Mutating a minibinder against an archaeal peptidase

The target is a peptidase, or possibly one domain of it, from a Thermoplasmatales archaeon: MVNKPYMKIFYSGEKIYADLSLSAIREEYGNFIDCKVEGKIDLNHDEYNPERKQYNASKLLSNMCKICGDSLFLLVIHEDIYCDTMNFVFGCAIPKRGAVLSTYRLDSAELIIKEVVHEVGHVMGLNHCNNECVMKFSNSIYEAMVKPSKLCPICRRTLLKVYGYV

The starting binder has 64 residues: MIMAFLVKMPRERARRLLRRVRDRGIKIGPVEWIPSEEDDSVIIFLKTREPERFREVLFEFRRE

Computed backbone of the complex, before any changes:
Amino acid sequence: MVNKPYMKIFYSGEKIYADLSLSAIREEYGNFIDCKVEGKIDLNHDEYNPERKQYNASKLLSNMCKICGDSLFLLVIHEDIYCDTMNFVFGCAIPKRGAVLSTYRLDSAELIIKEVVHEVGHVMGLNHCNNECVMKFSNSIYEAMVKPSKLCPICRRTLLKVYGYV
Amino acid sequence: MIMAFLVKMPRERARRLLRRVRDRGIKIGPVEWIPSEEDDSVIIFLKTREPERFREVLFEFRRE
């Protein structure tokens, strides 16, 4: 048996959001990965854009890659984020490396769970999905609210082919 | 359907929000008050069977 990949969960701000993220990941991906909340970290001033009042998601991801080495990661923060040309994003992921999730605009456990599962799906190698699936692309609160919180059978089967039965 | 909310705001704003929710007759379960690790804010955690009505009040409140 090959070892399950391990995901390190870090947070800035409030632990409750990291704890919810851990629960969501174990529920949907527990057969594929092991994960733990590793601790709280401070965000760097260089990652923050004061004119936008937002953190740069690409800079956050770059720093987390340095911290986590070969381990997968999820950084959960309660600050607003942006990526390049977007006014904001809920999260951003690098396949096979890690993700950052902002809970700043997410006011319900359901929305946080959906976005966690979505971003971790990208980390695990899933693309956007056109089915009724948590991997469906969404760019608004309303779109996120109407999609399911779980992987469709096709996306789940894709993960089974890569990671196997454990 | 029951939905759980996590809302961070200053303590006095949270009190005013919950008063408005009550005044509108929106039913909510017990409210858990979680102190912020970062500042003097709180995170309120609650469940409701009326999530659309709760979110409407939250949106109104945040525009003020």
């Amino acid at each position: 048996m090959v070892n399950k990949p391990y995901m390190k969960i870090f947070y800035s701000g409030e632990k409750i959001y990291a704890d919810l993220s851990l629960s969501a990941i174990r529920e949907e991906y527990g057969n594929f990965i092991d994960c733990k909340v590793e601790g709280k970290i401070d965000l760097n001033h260089d990652e923050y854009n004061p004119e936008r009042k937002q953190y740069n998601a690409s800079k956050l991801l770059s720093n987390m890659c340095k911290i986590c080495g070969d381990s997968l990661f999820l950084l959960v923060i309660h600050e607003d984020i942006y990526c390049d040309t977007m006014n904001f994003v809920f999260g951003c992921a690098i396949p096979k490396r890690g993700a950052v999730l902002s809970t700043y605009r997410l006011d319900s456990a359901e929305l946080i769970i959906k976005e966690v599962v979505h971003e971790v799906g990208h980390v695990m190698g899933l693309n956007h999905c056109n089915n009724e699936c948590v991997m469906k692309f969404s760019n608004s609160i309303y779109e996120a609210m109407v999609k399911p919180s779980k992987l469709c059978p096709i996306c789940r089967r894709t993960l089974l082919k890569v990671y196997g039965y454990v | 359907m029951i939905m759980a909310f996590l809302v961070k705001m200053p303590r006095e704003r949270a009190r005013r929000l919950l008063r408005r929710v009550r005044d509108r007759g929106i039913k909510i379960g017990p409210v858990e008050w979680i102190p912020s690790e970062e500042d003097d804010s709180v995170i309120i955690f609650l469940k409701t069977r009326e999530p659309e009505r709760f979110r409407e009040v939250l949106f109104e409140f945040r525009r003020e």

The site has two main patches. The binder's first strand forms backbone hydrogen bonds with target D107 and A109, with its second helix alongside, while binder loop residues 36 to 38 meet target Y11, G13, E14, K15 and K40. All structures and changes in binding here come from computation, not measurement. Each mutant is built from and compared with the best design so far, called the reference.

The first mutant is L6Q/E37L/R55K. Binder L6 rests against target I16 and Y17, and R55 forms a salt bridge with target D107. Binder E37 hydrogen-bonds to target Y11, E14 and K15 and pairs with K40. Predicted affinity decreases sharply, and no reliable complex emerges. Putting an amide on a hydrophobic patch and a hydrocarbon in a polar network could both hurt.

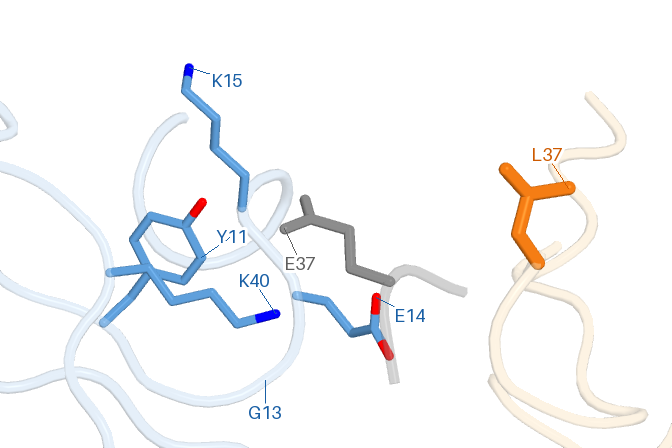
E37L overlaid on the reference pose near target Y11, G13, E14, K15 and K40, with the old side chain gray, the new one orange and target residues blue. These views use one predicted model apiece and draw its polar contacts as dashes; the text goes by what most predictions agree on, which may be fewer bonds.

In F5Y/E38D/I43L, the original F5 lies against target D107 and S108, E38 meets target G13 and K40, and I43 touches target E14. This mutant is predicted to bind more weakly. Its placement is uncertain, so contacts cannot show which of these conservative changes matters.

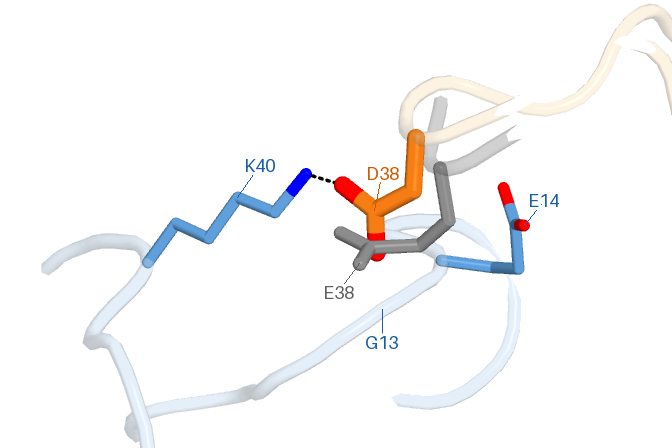
E38D beside target G13, E14 and K40.

M3Y/K8H/E37T alters the E37 network along with M3, which touches target S108, and K8, which pairs with target E14 and leans on H78. The predicted loss is large, with no dependable binding geometry. Histidine and threonine may be too short, and too little charged, to replace the salt bridges.

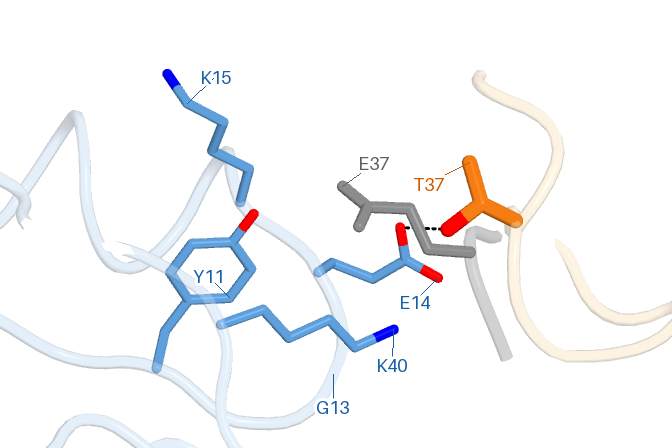
E37T among target Y11, G13, E14, K15 and K40.

E37R/R55L/R62I replaces the partners of target K40 and D107, plus binder R62, which only grazes target D107. Binding is predicted to be much weaker, and the pose is unresolved. A positive charge beside target K40 is one plausible cause.

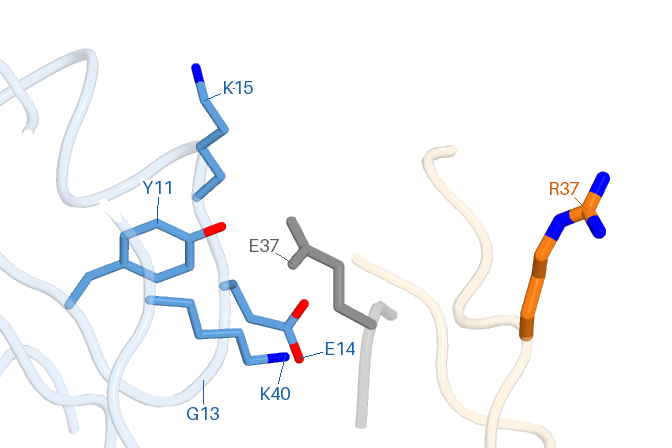
E37R overlaid on the reference pose near target Y11, E14, K15 and K40.

Next is A4H/R55K. Binder A4 holds target A109 only through the backbone, and R55 pairs with target D107. Predicted affinity increases greatly, making this the reference. H4 keeps the backbone bond and adds hydrogen bonds to target E110 from both backbone and side chain. K55 settles against target M145, binder R62 takes over the salt bridge to target D107, and M3 shifts from target S108 to E110. The histidine's added bonds probably help, though neither mutation is tested alone.

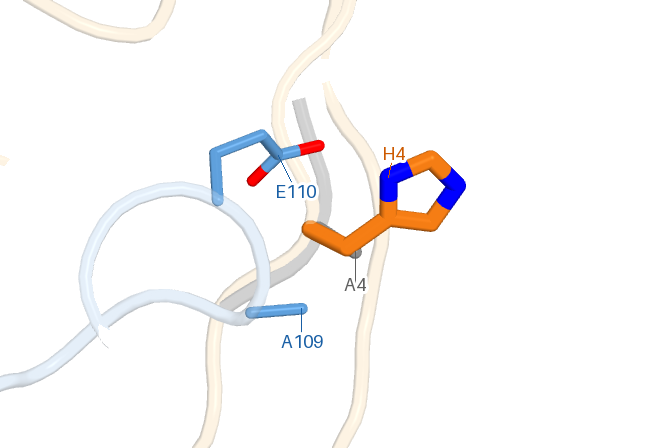
A4H beside target A109 and E110.

F5L/L6F/S36A changes F5, against target D107 and S108; L6, now against target Y17 and A109; and S36, hydrogen-bonded to target E14. The mutant is predicted to bind far more weakly and cannot be placed reliably. Exchanging the large and small side chains may spoil the strand's fit, and alanine lacks serine's hydroxyl.

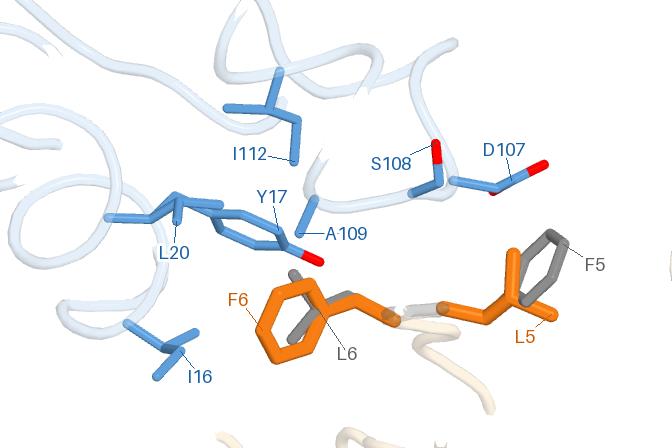
L6F and F5L overlaid on the reference pose near target I16, Y17, D107, S108 and A109.

With S36N/E38S/L58R, the contacts involved are S36 to target E14, E38 to target G13 and K40, and L58 to target D107. A large predicted loss follows, without a trustworthy pose. The bulkier asparagine or arginine might crowd the interface.

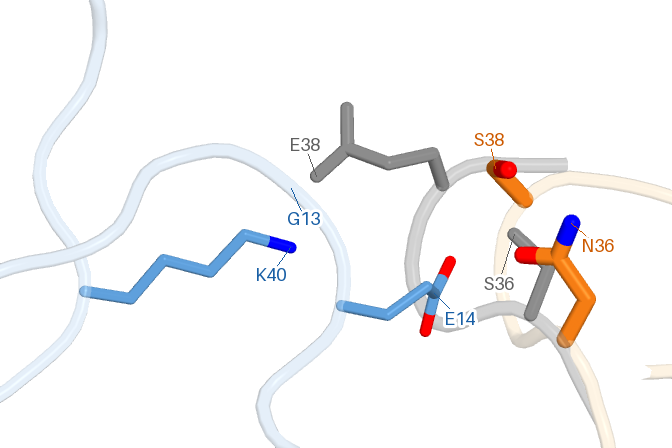
E38S and S36N beside target G13, E14 and K40.

M3E/R16E/K55R changes M3, touching target E110; R16, which has no lasting target contact; and K55, touching target M145. It is predicted to bind more tightly and becomes the reference. E3 hydrogen-bonds to target S108, despite sitting near the acidic D107 and E110. R55 reclaims the salt bridge to target D107 from binder R62 while also reaching target M145. These contacts may outweigh the charge repulsion.

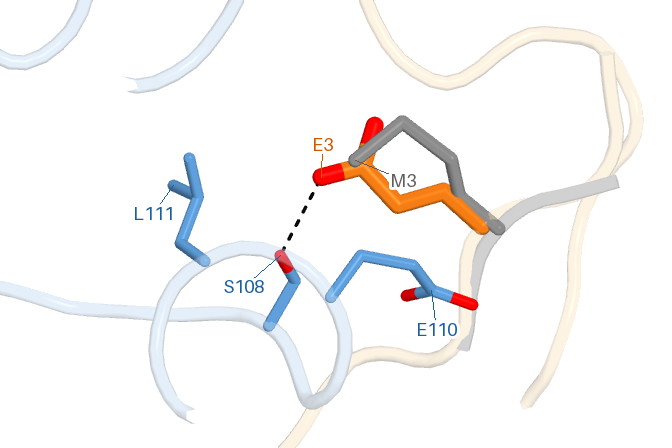
M3E beside target S108, E110 and L111.

L17F/R22K/E38A alters two first-helix residues with no persistent target contact, plus E38, which by now only rests on target G13. The result is a predicted gain, and all three mutations carry forward. A38 still touches target G13, but binder E37 loses its salt bridge to target K40, and binder D39 approaches the like-charged target E14. The contacts do not explain the improvement.

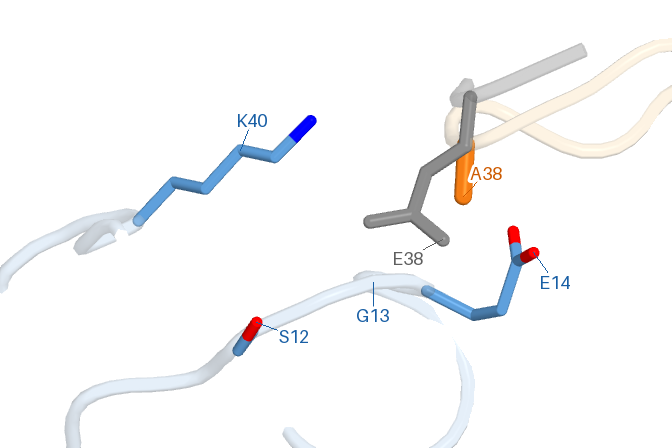
E38A beside target S12, G13, E14 and K40.

F5Y/A38D revisits F5, on target D107 and S108, and A38, on target G13. Predicted affinity decreases. Y5 keeps the same neighbors, and D38 pairs with target K40 but lies near E14. Binder E37 and R62 regain salt bridges, while E3 loses its bond to target S108. That lost bond or repulsion from target E14 may offset the extra ion pairs.

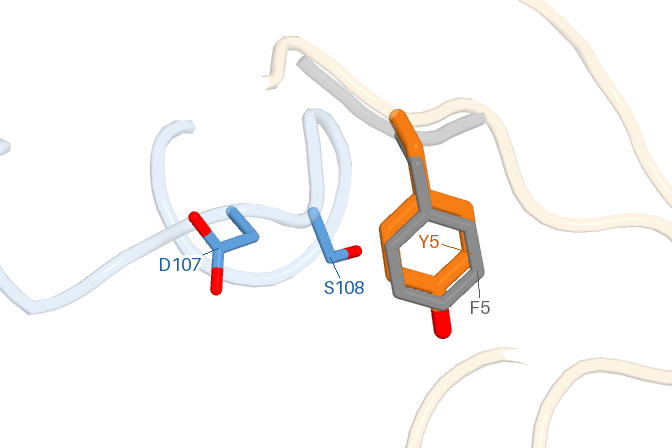
F5Y beside target D107 and S108.

In E3L/K8R, the outgoing E3 bonds to target S108, and K8 contacts target E14 and H78. This mutant is predicted to bind much more weakly. R8 preserves the lysine's contacts, whereas L3 lies against target E110 and M145, and both it and binder F5 leave target S108. That makes position 3 the likelier cause.

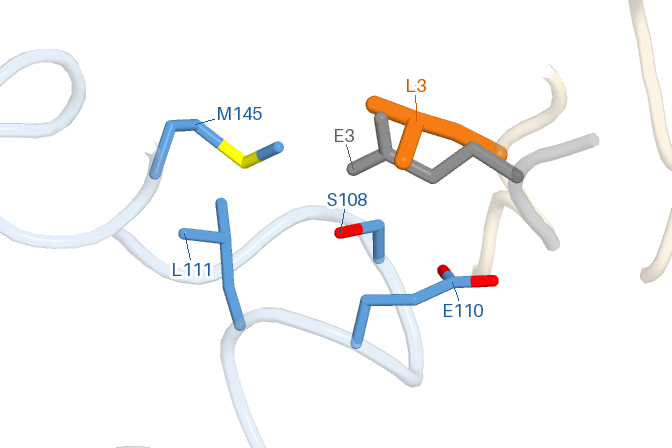
E3L among target S108, E110, L111 and M145.

H4A/A38E/E52R changes H4, bonded to target A109 and E110; A38, on target G13; and E52, which skims target M145. Predicted affinity decreases steeply. A4 retains only the backbone bond to target A109, and R52 finds no steady partner. Binder E37 and E38 both pair with target K40, apparently too little to compensate for losing the bonds to target E110.

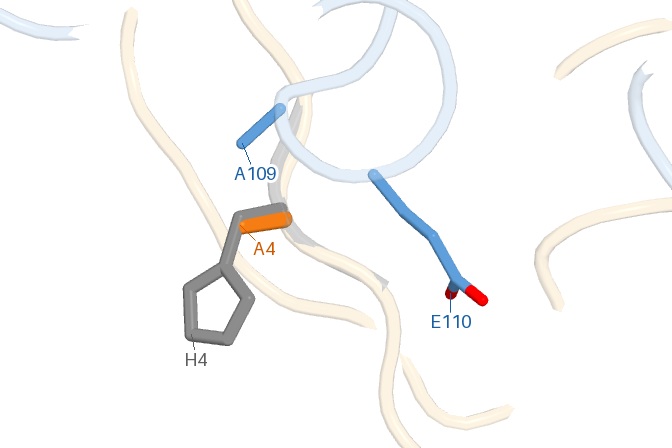
H4A beside target A109 and E110.

H4N/L6V/E37R spans both patches: H4 bonds to target A109 and E110, L6 touches target Y17, and E37 bonds to target Y11, E14 and K15. The predicted loss is severe, and the binder's position is unclear. Shorter strand residues may miss their partners, and arginine cannot accept hydrogen bonds as glutamate does.

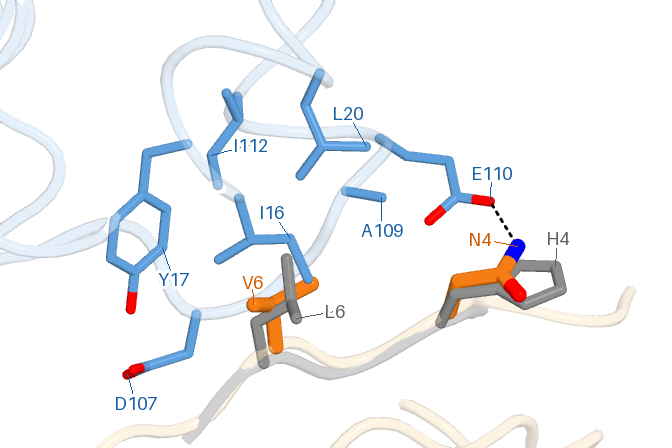
L6V and H4N near target I16, Y17, D107, A109 and E110.

E3S/R55N/L58N replaces E3, bonded to target S108; R55, paired with target D107 and lying along I141 and M145; and L58, also against target D107. Much weaker binding is predicted. S3 and N55 scarcely reach the target. N58 and binder R62 gain polar contacts with target D107, but these seem not to make up for the lost reach.

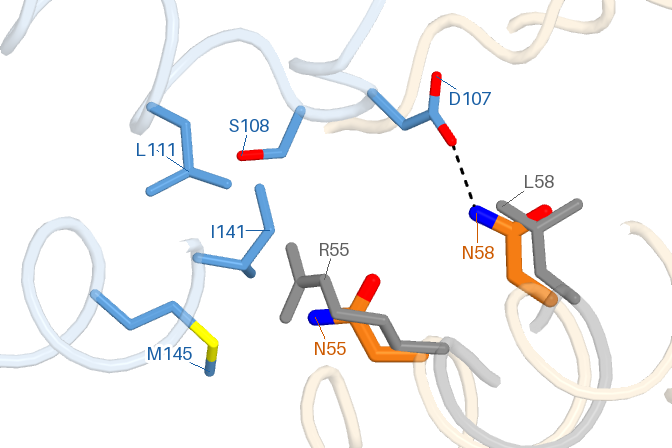
R55N and L58N near target D107, S108, L111, I141 and M145.

E37H/R55H puts histidine in place of E37, bonded to target Y11, E14 and K15, and R55, the partner of target D107. Predicted affinity decreases by a wide margin. H37 only brushes target E14, and H55 still touches target I141 and M145 but forms no salt bridge. Both polar losses probably contribute.

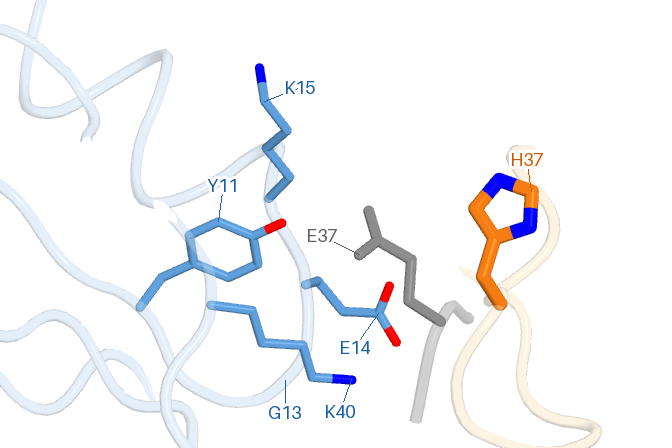
E37H among target Y11, G13, E14, K15 and K40.

E3I/V7Q/R55Y changes E3, at target S108 and E110; V7, at the edge of target D107; and R55, spanning target D107, I141 and M145. It brings a large predicted loss. I3 and Q7 make only glancing contact. Y55 hydrogen-bonds to target D107 but gives up I141 and M145, and binder F5 and L58 lose contacts too, suggesting a looser fit across this patch.

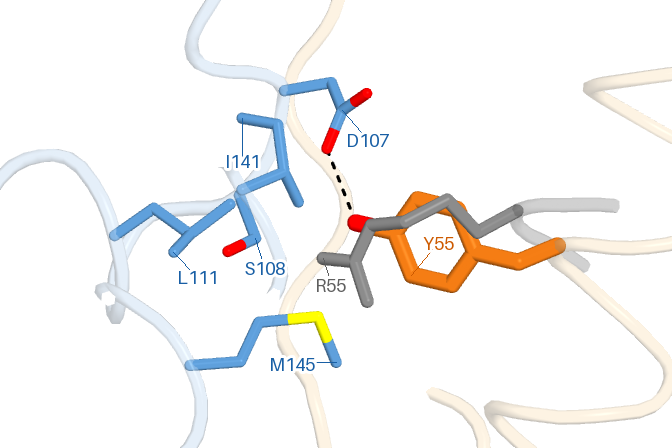
R55Y near target D107, S108, L111, I141 and M145.

The best design overall carries M3E/A4H/R16E/L17F/R22K/E38A. It has a confidently modelled interface and is predicted to bind far more tightly than the start: MIEHFLVKMPRERAREFLRRVKDRGIKIGPVEWIPSEADDSVIIFLKTREPERFREVLFEFRRE

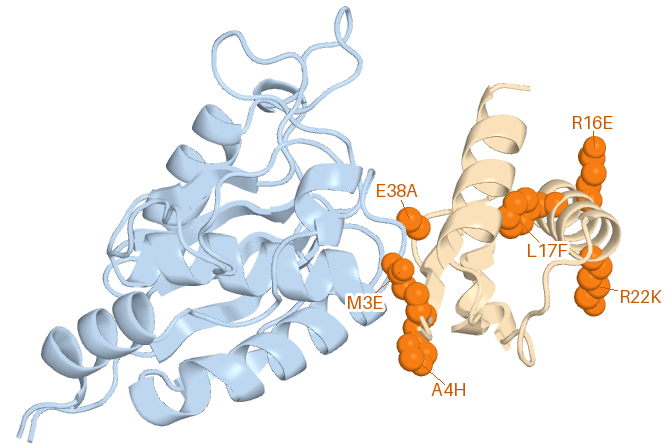
The final complex, with the target pale blue, the binder pale orange and side chains that differ from the start as orange spheres.

The predictions favor a binder strand whose backbone pairs with target D107 and A109, with histidine at position 4 bonding to target E110 and glutamate at 3 reaching target S108. They favor keeping hydrophobic F5 and L6 on that strand, K8 and S36 as partners for target E14, and L58 beside target D107. Position 55 suits a long, positive side chain: lysine is tolerated, and arginine spans target D107, I141 and M145. In the binder loop, they favor glutamate at 37 for its hydrogen bonds and a small alanine at 38 against target G13.

Because the mutations come in groups, these preferences remain inferences. Still, the predictions argue against replacing binder E37, trading E3 for a hydrophobic residue, removing the charge at 55, or adding an acid at 38 merely to gain a salt bridge with target K40.